Student: The target is peptidoglycan-associated lipoprotein from Ferrovum.

Target sequence: MKKLMLALAMTGALAACSSTPTPAPTADTGSKTEAANTNTAAEALFPAKGVGGALGQRSVYYDFDKFAVKEQYAPIVNAHSNFLTSHKAAHVTLQGNCDERGSREYNLALGQRRADSVKKLMMASGVSANQIDTISFGKEKPRNPGHNKAAWAENRRTDIVYRGE

Starting minibinder: YKEQLAEVQRQFAANRQQMAEAFDDHHATGEPEPSPAEERRFKALAKEHKRLHKLRKKYQRLLAEEEARQ

Folding the sequences together gives this model.
Amino acid sequence: MKKLMLALAMTGALAACSSTPTPAPTADTGSKTEAANTNTAAEALFPAKGVGGALGQRSVYYDFDKFAVKEQYAPIVNAHSNFLTSHKAAHVTLQGNCDERGSREYNLALGQRRADSVKKLMMASGVSANQIDTISFGKEKPRNPGHNKAAWAENRRTDIVYRGE
Amino acid sequence: YKEQLAEVQRQFAANRQQMAEAFDDHHATGEPEPSPAEERRFKALAKEHKRLHKLRKKYQRLLAEEEARQ
Repeated sequence: MKKLMLALAMTGALAACSSTPTPAPTADTGSKTEAANTNTAAEALFPAKGVGGALGQRSVYYDFDKFAVKEQYAPIVNAHSNFLTSHKAAHVTLQGNCDERGSREYNLALGQRRADSVKKLMMASGVSANQIDTISFGKEKPRNPGHNKAAWAENRRTDIVYRGE
Repeated sequence: YKEQLAEVQRQFAANRQQMAEAFDDHHATGEPEPSPAEERRFKALAKEHKRLHKLRKKYQRLLAEEEARQ
């Protein structure tokens, strides 16, 4: 039938089309063998309390109407990416936020774009999409409800929120 | 309710991707303000976003209630 024909057209042939596994059967792993390294990430769902440095920081900030993650925040994103790749049971929600200027609908999209920028960097570092969810609050959930530059700077952010924390 | 939740989650992910694309498309124009067509697109995506978020929460609640009865 048409659906079965489509499946048959792609069928068993997938084994033939993709029969070129990487001919390098072993990686020269100076690190632990990934497949055999305990294989359970269930022990830690989020970074230990009191951990300092970039892994202890849970927000990245933006300039007005910008969504690119500034270079100064790359260490934060990288630290959380490394945590996520080594702890497969961990999940984060990246929460995009805006200051109050502009429409609700525009800021919903901007907040989503901000969260997606962080997700893109995490996935580029090897984090599985299964470990990352993104949401946007737009301007609807300000961290600081003030109407001044300092409040707005606090509100232009993406928060990295682990499940269970 | 599992299958309904999974379908809503797929639609919600697509909606979020479309919002990011709409934003990127606007910024590619170089204009500081969205055009009327872009504003309509943002409004449509935001409306769908609210609908799907509400449905996702609804099915998550219903599934949890069903499992609690087991």

All structures and changes in binding here are computed predictions, not measurements. What does the binder swap A46P do?

Tutor: It is predicted to impair binding severely. Ala46, in the binder's second helix, rests against target Glu105. With proline there is no reliable model of the complex, probably because proline disrupts the helix.

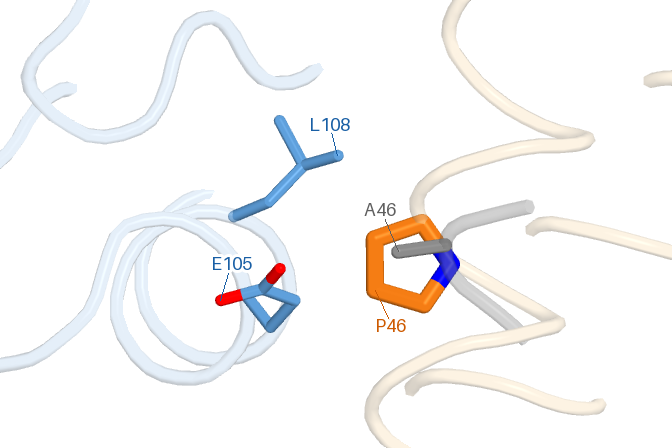
A46P near target Glu105 and Leu108, with the old side chain gray, the new one orange and target residues blue. In every panel, a dashed line is a polar contact in that particular model; a bond that most other predictions lack is treated as absent in the text.

Student: What about P34Y in the starting design?

Tutor: This too is predicted to impair binding greatly. Pro34, in the binder's loop, lies against target Tyr106, and with tyrosine the binder's placement becomes uncertain. Proline's rigidity may hold the loop in shape.

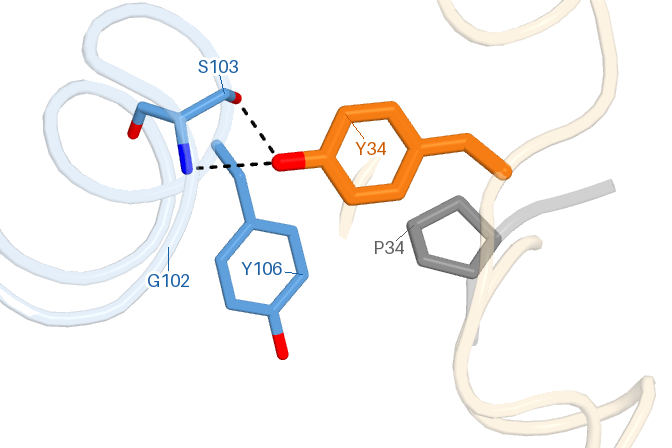
P34Y near target Gly102, Ser103 and Tyr106.

Student: And H49Y?

Tutor: That swap is predicted to improve binding greatly. Tyrosine keeps histidine's contact from the second helix to target Leu108 and adds hydrogen bonds to target Gln112 and the Ser136 backbone, plausibly through its longer reach. Binder His53 also meets target Ile135. This design becomes the template, the best so far, on which new swaps are made and judged.

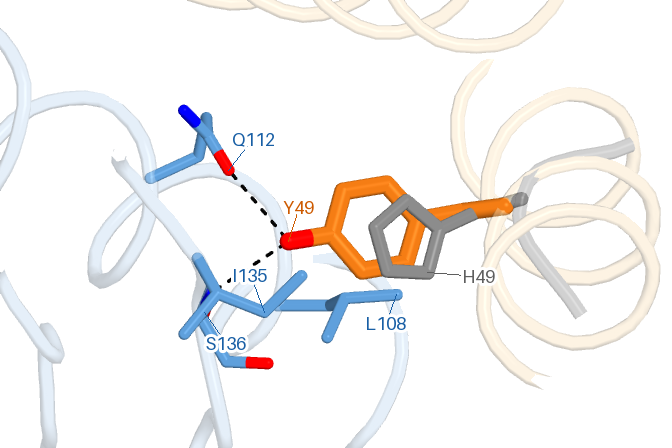
H49Y with target Leu108, Gln112, Ile135 and Ser136.

Student: How does A20V fare?

Tutor: It is predicted to improve binding. Alanine, in the first helix, has no lasting contact, whereas valine reaches target Gln112 and Arg113. The extra packing apparently outweighs the loss of hydrogen bonds from binder His27 to target Tyr106 and binder Tyr49 to target Gln112. Val20 joins the template.

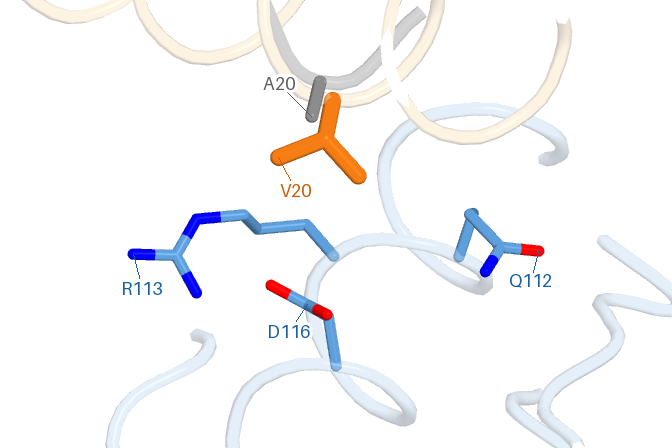
A20V with target Gln112, Arg113 and Asp116.

Student: What happens with R16N?

Tutor: The swap is predicted to impair binding. From the first helix, arginine touches target Gln112, forms a salt bridge with Asp133 and hydrogen-bonds to the Thr134 backbone. Short, neutral asparagine keeps only the Gln112 contact, and packing shifts elsewhere seem unable to compensate.

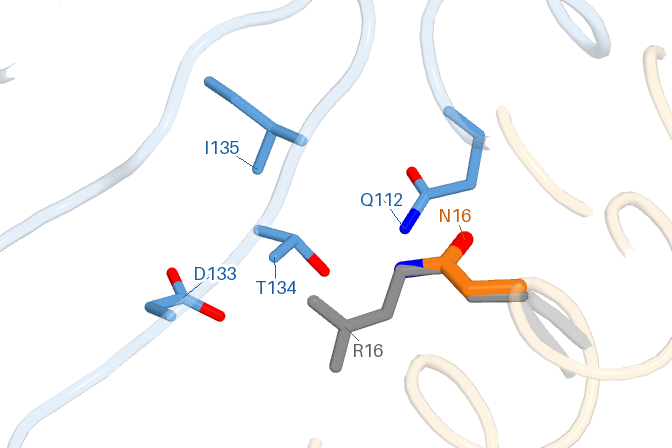
R16N with target Gln112, Asp133 and Thr134.

Student: And E38M?

Tutor: Predicted binding stays about the same. Neither side chain at this second-helix position steadily touches the target, so the template's Glu38 appears to matter little at the interface.

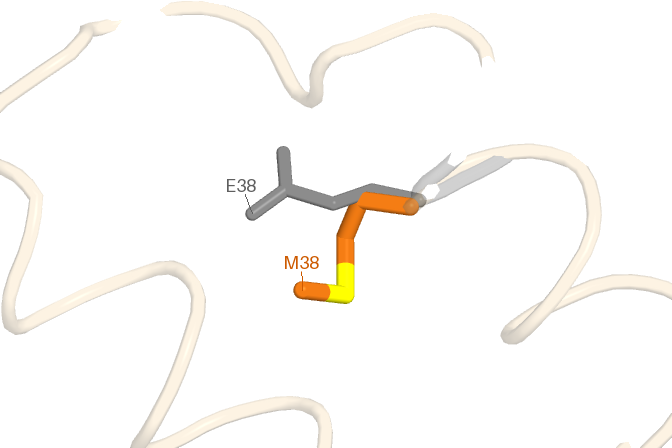
E38M, with no target residue near enough to draw.

Student: What does F23R do?

Tutor: It is predicted to impair binding. Phenylalanine, in the first helix, sits among target Phe67, Tyr106, Ala109, Leu110 and Arg113. Arginine loses Ala109 but gains hydrogen bonds to Tyr106 and the Asp65 backbone, plus a salt bridge with Asp65. These probably fail to repay the cost of putting a charge in a largely hydrophobic pocket.

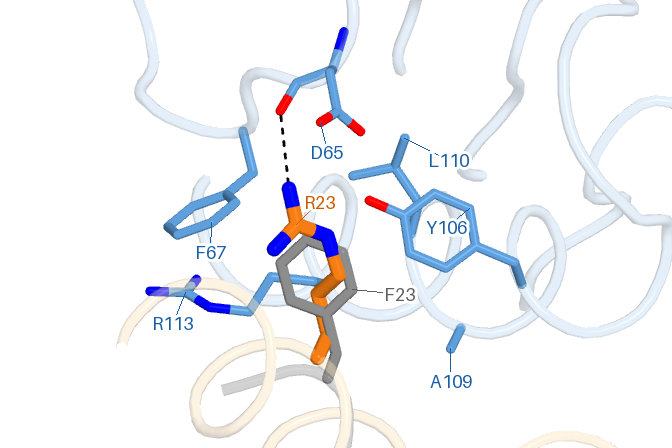
F23R with target Asp65, Phe67, Tyr106 and Leu110.

Student: How about R56Y?

Tutor: Tyrosine here is predicted to impair binding. Arg56, in the binder's second helix, forms a salt bridge with target Asp133, which tyrosine only grazes. The missing charge pair is the likely cause.

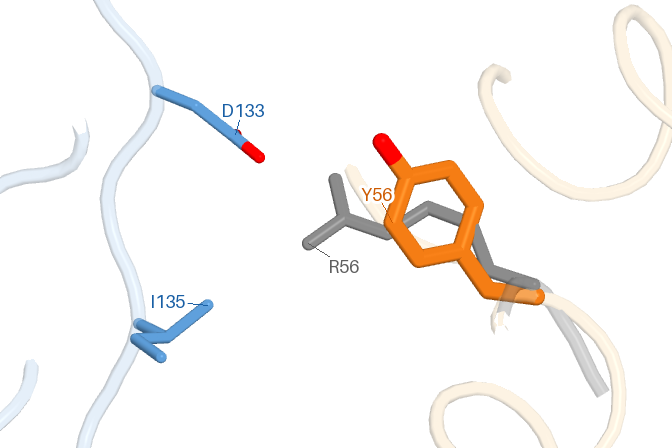
R56Y with target Asp133 and Ile135.

Student: And M19L?

Tutor: Little change in binding is predicted, and the template keeps methionine. Both hydrophobic side chains reach from the first helix to target Leu108 and Ala109. Binder Tyr49 regains its hydrogen bond to target Gln112, without evident benefit.

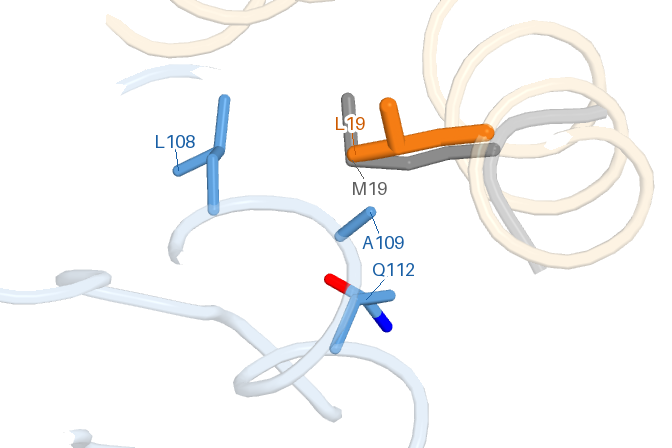
M19L with target Leu108, Ala109 and Gln112.

Student: What comes of R16T?

Tutor: It is predicted to impair binding. Threonine still touches target Gln112, but arginine's links to Asp133 and Thr134 disappear, presumably for want of length and charge.

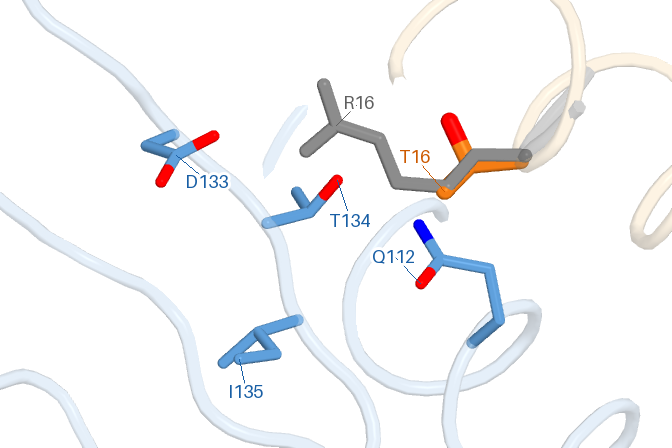
R16T with target Gln112, Asp133 and Thr134.

Student: What about H53F?

Tutor: Predicted binding holds level, so histidine stays. Either ring on the second helix leans on target Ile135, suggesting that a more hydrophobic one adds little.

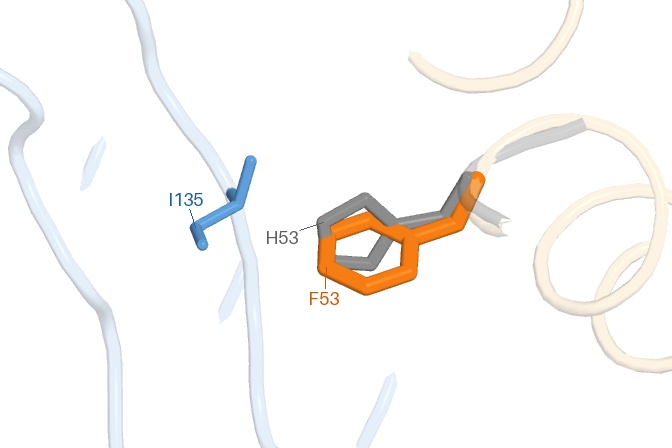
H53F with target Ile135.

Student: And R16S?

Tutor: Serine is predicted to impair binding. It keeps the target Gln112 contact but gives up the Asp133 salt bridge and Thr134 hydrogen bond. Binder Tyr49 gains contacts with target Gln112 and Ile135, apparently too little to offset that.

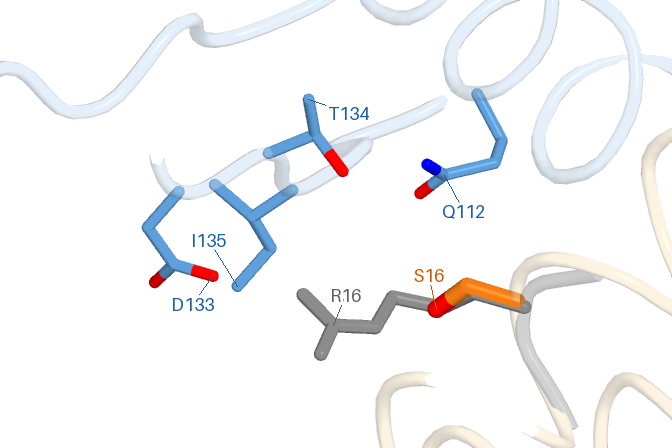
R16S with target Gln112, Asp133 and Thr134.

Student: How does the F23V design compare?

Tutor: This swap is predicted to improve binding. Valine gives up target Tyr106 but keeps Phe67, Ala109, Leu110 and Arg113. Meanwhile binder Met19, Val20 and Asp24 gain packing against target Gln112, Asp116 and Arg113, respectively. A smaller side chain that is still hydrophobic may let the helix settle closer. Val23 enters the template.

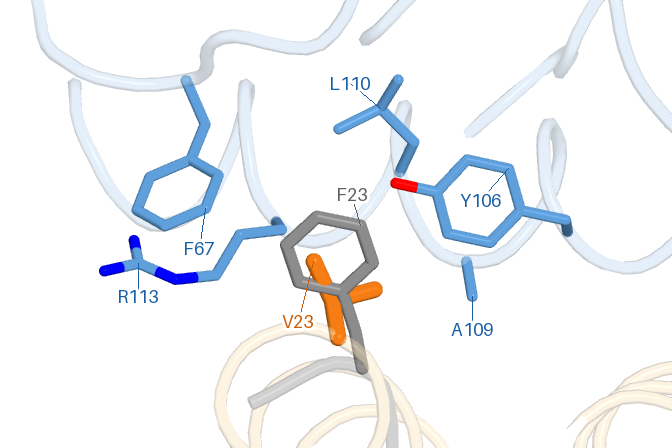
F23V with target Phe67, Tyr106, Ala109, Leu110 and Arg113.

Student: What does F42V do?

Tutor: It leaves predicted binding about unchanged. In the second helix, valine keeps phenylalanine's contacts with target Glu105 and Tyr106 but loses Ala109, while binder His27 gains hydrogen bonds to target Asp65. The template keeps Phe42.

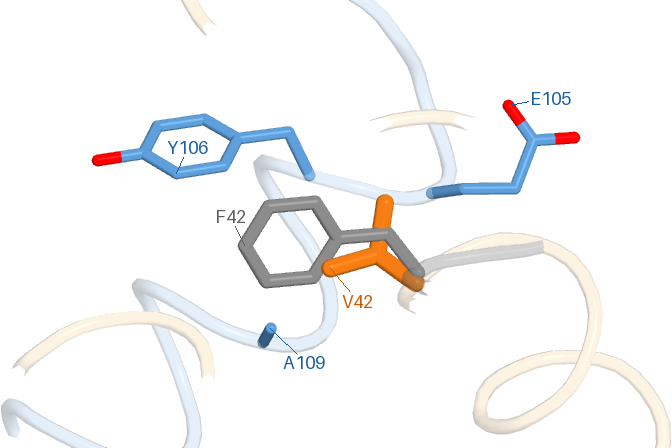
F42V with target Glu105, Tyr106 and Ala109.

Student: And H27D?

Tutor: No clear change in binding is predicted, so histidine remains. From the first helix, it touches target Asp65 and Phe67 and hydrogen-bonds to Tyr106, while aspartate keeps only Phe67. The contacts don't explain why those losses are tolerated.

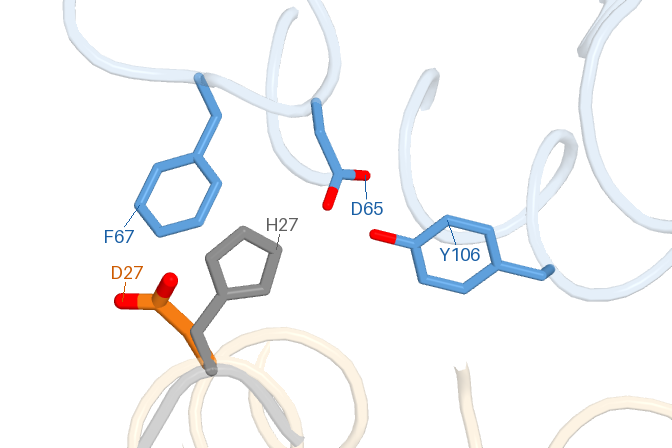
H27D with target Asp65, Phe67 and Tyr106.

Student: How about D24E?

Tutor: Binding is expected to be much the same. Both acids, on the first helix, pack and form a salt bridge with target Arg113, and the longer glutamate also pairs with Lys120. That extra bridge may be worth little in competition with water. The template keeps Asp24.

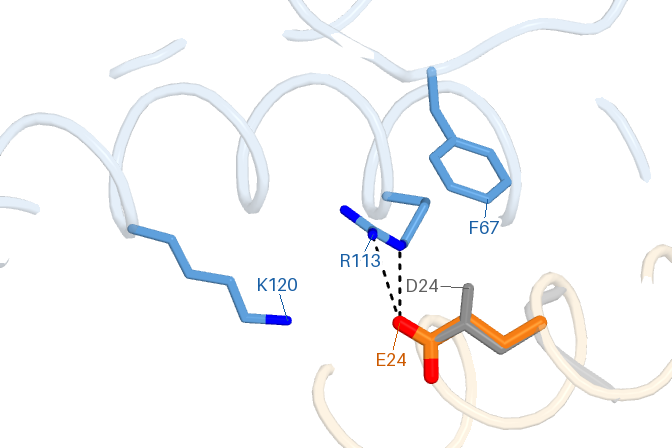
D24E with target Phe67, Arg113 and Lys120.

Student: What does M19L do on the current template?

Tutor: Again, predicted binding hardly moves, and methionine stays. Leucine holds on to target Ala109 and Gln112 but loses Leu108, so the exact hydrophobic shape seems to matter little.

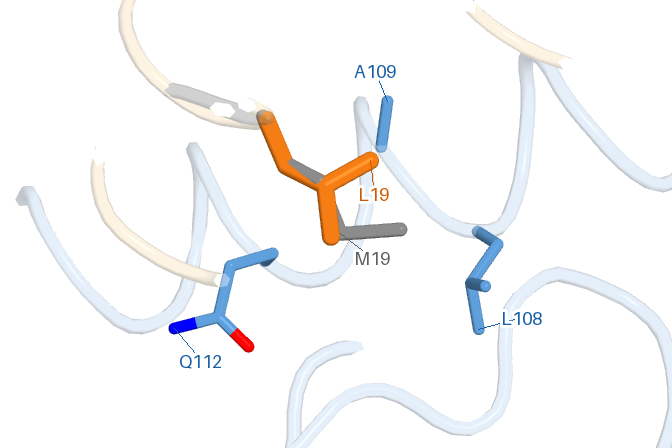
M19L with target Leu108, Ala109 and Gln112.

Student: And F42L?

Tutor: The design roughly matches the template in predicted binding and does not replace it. Like valine, leucine retains target Glu105 and Tyr106 but not Ala109. Binder Glu39 also loses a hydrogen bond to target Ser103. The aromatic ring appears dispensable.

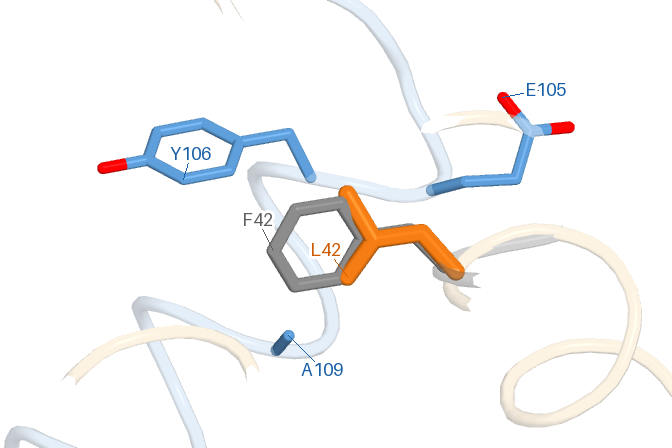
F42L with target Glu105, Tyr106 and Ala109.

Student: What happens with R16P?

Tutor: It is predicted to impair binding severely. Proline keeps the target Gln112 contact and loses Asp133 and Thr134, like the other replacements here. It probably also distorts the first helix, which would explain the larger penalty.

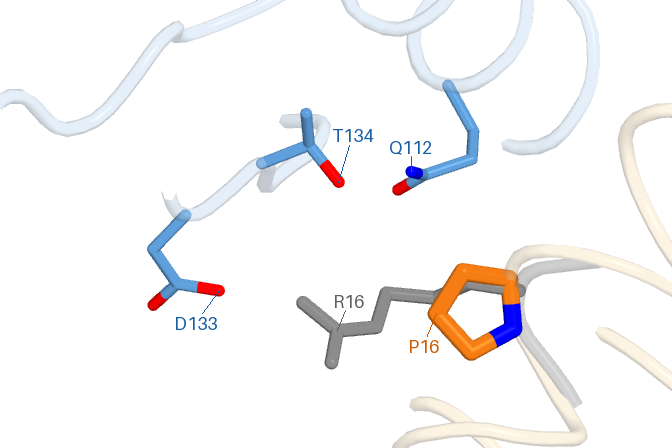
R16P with target Gln112, Asp133 and Thr134.

Student: Which design is best overall?

Tutor: The one carrying H49Y, A20V and F23V. Its predicted binding is far better than the starting design's, and its interface is modelled with confidence.

Its sequence: YKEQLAEVQRQFAANRQQMVEAVDDHHATGEPEPSPAEERRFKALAKEYKRLHKLRKKYQRLLAEEEARQ

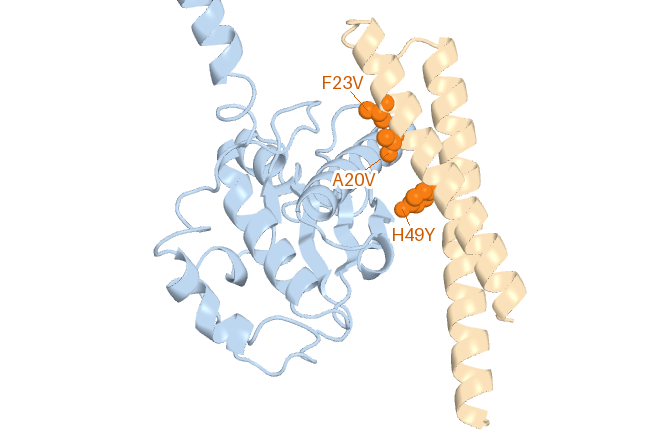
The final complex, with the target pale blue, the binder pale orange and side chains changed from the start as orange spheres.

Student: What does this target want from a binder?

Tutor: The predictions favor long, positive side chains facing target Asp133, supplied by binder Arg16 and Arg56. They favor compact hydrophobic valines at binder positions 20 and 23, against the target helix around Arg113. At binder position 49 they favor tyrosine, which covers target Leu108 and reaches the Ser136 backbone.

Binder positions 19, 42 and 53 accept the hydrophobic alternatives tried, and position 24 takes either acid. The predictions also favor keeping the binder's loop Pro34, while avoiding proline at helical positions 16 and 46, short neutral side chains at 16, and arginine at 23.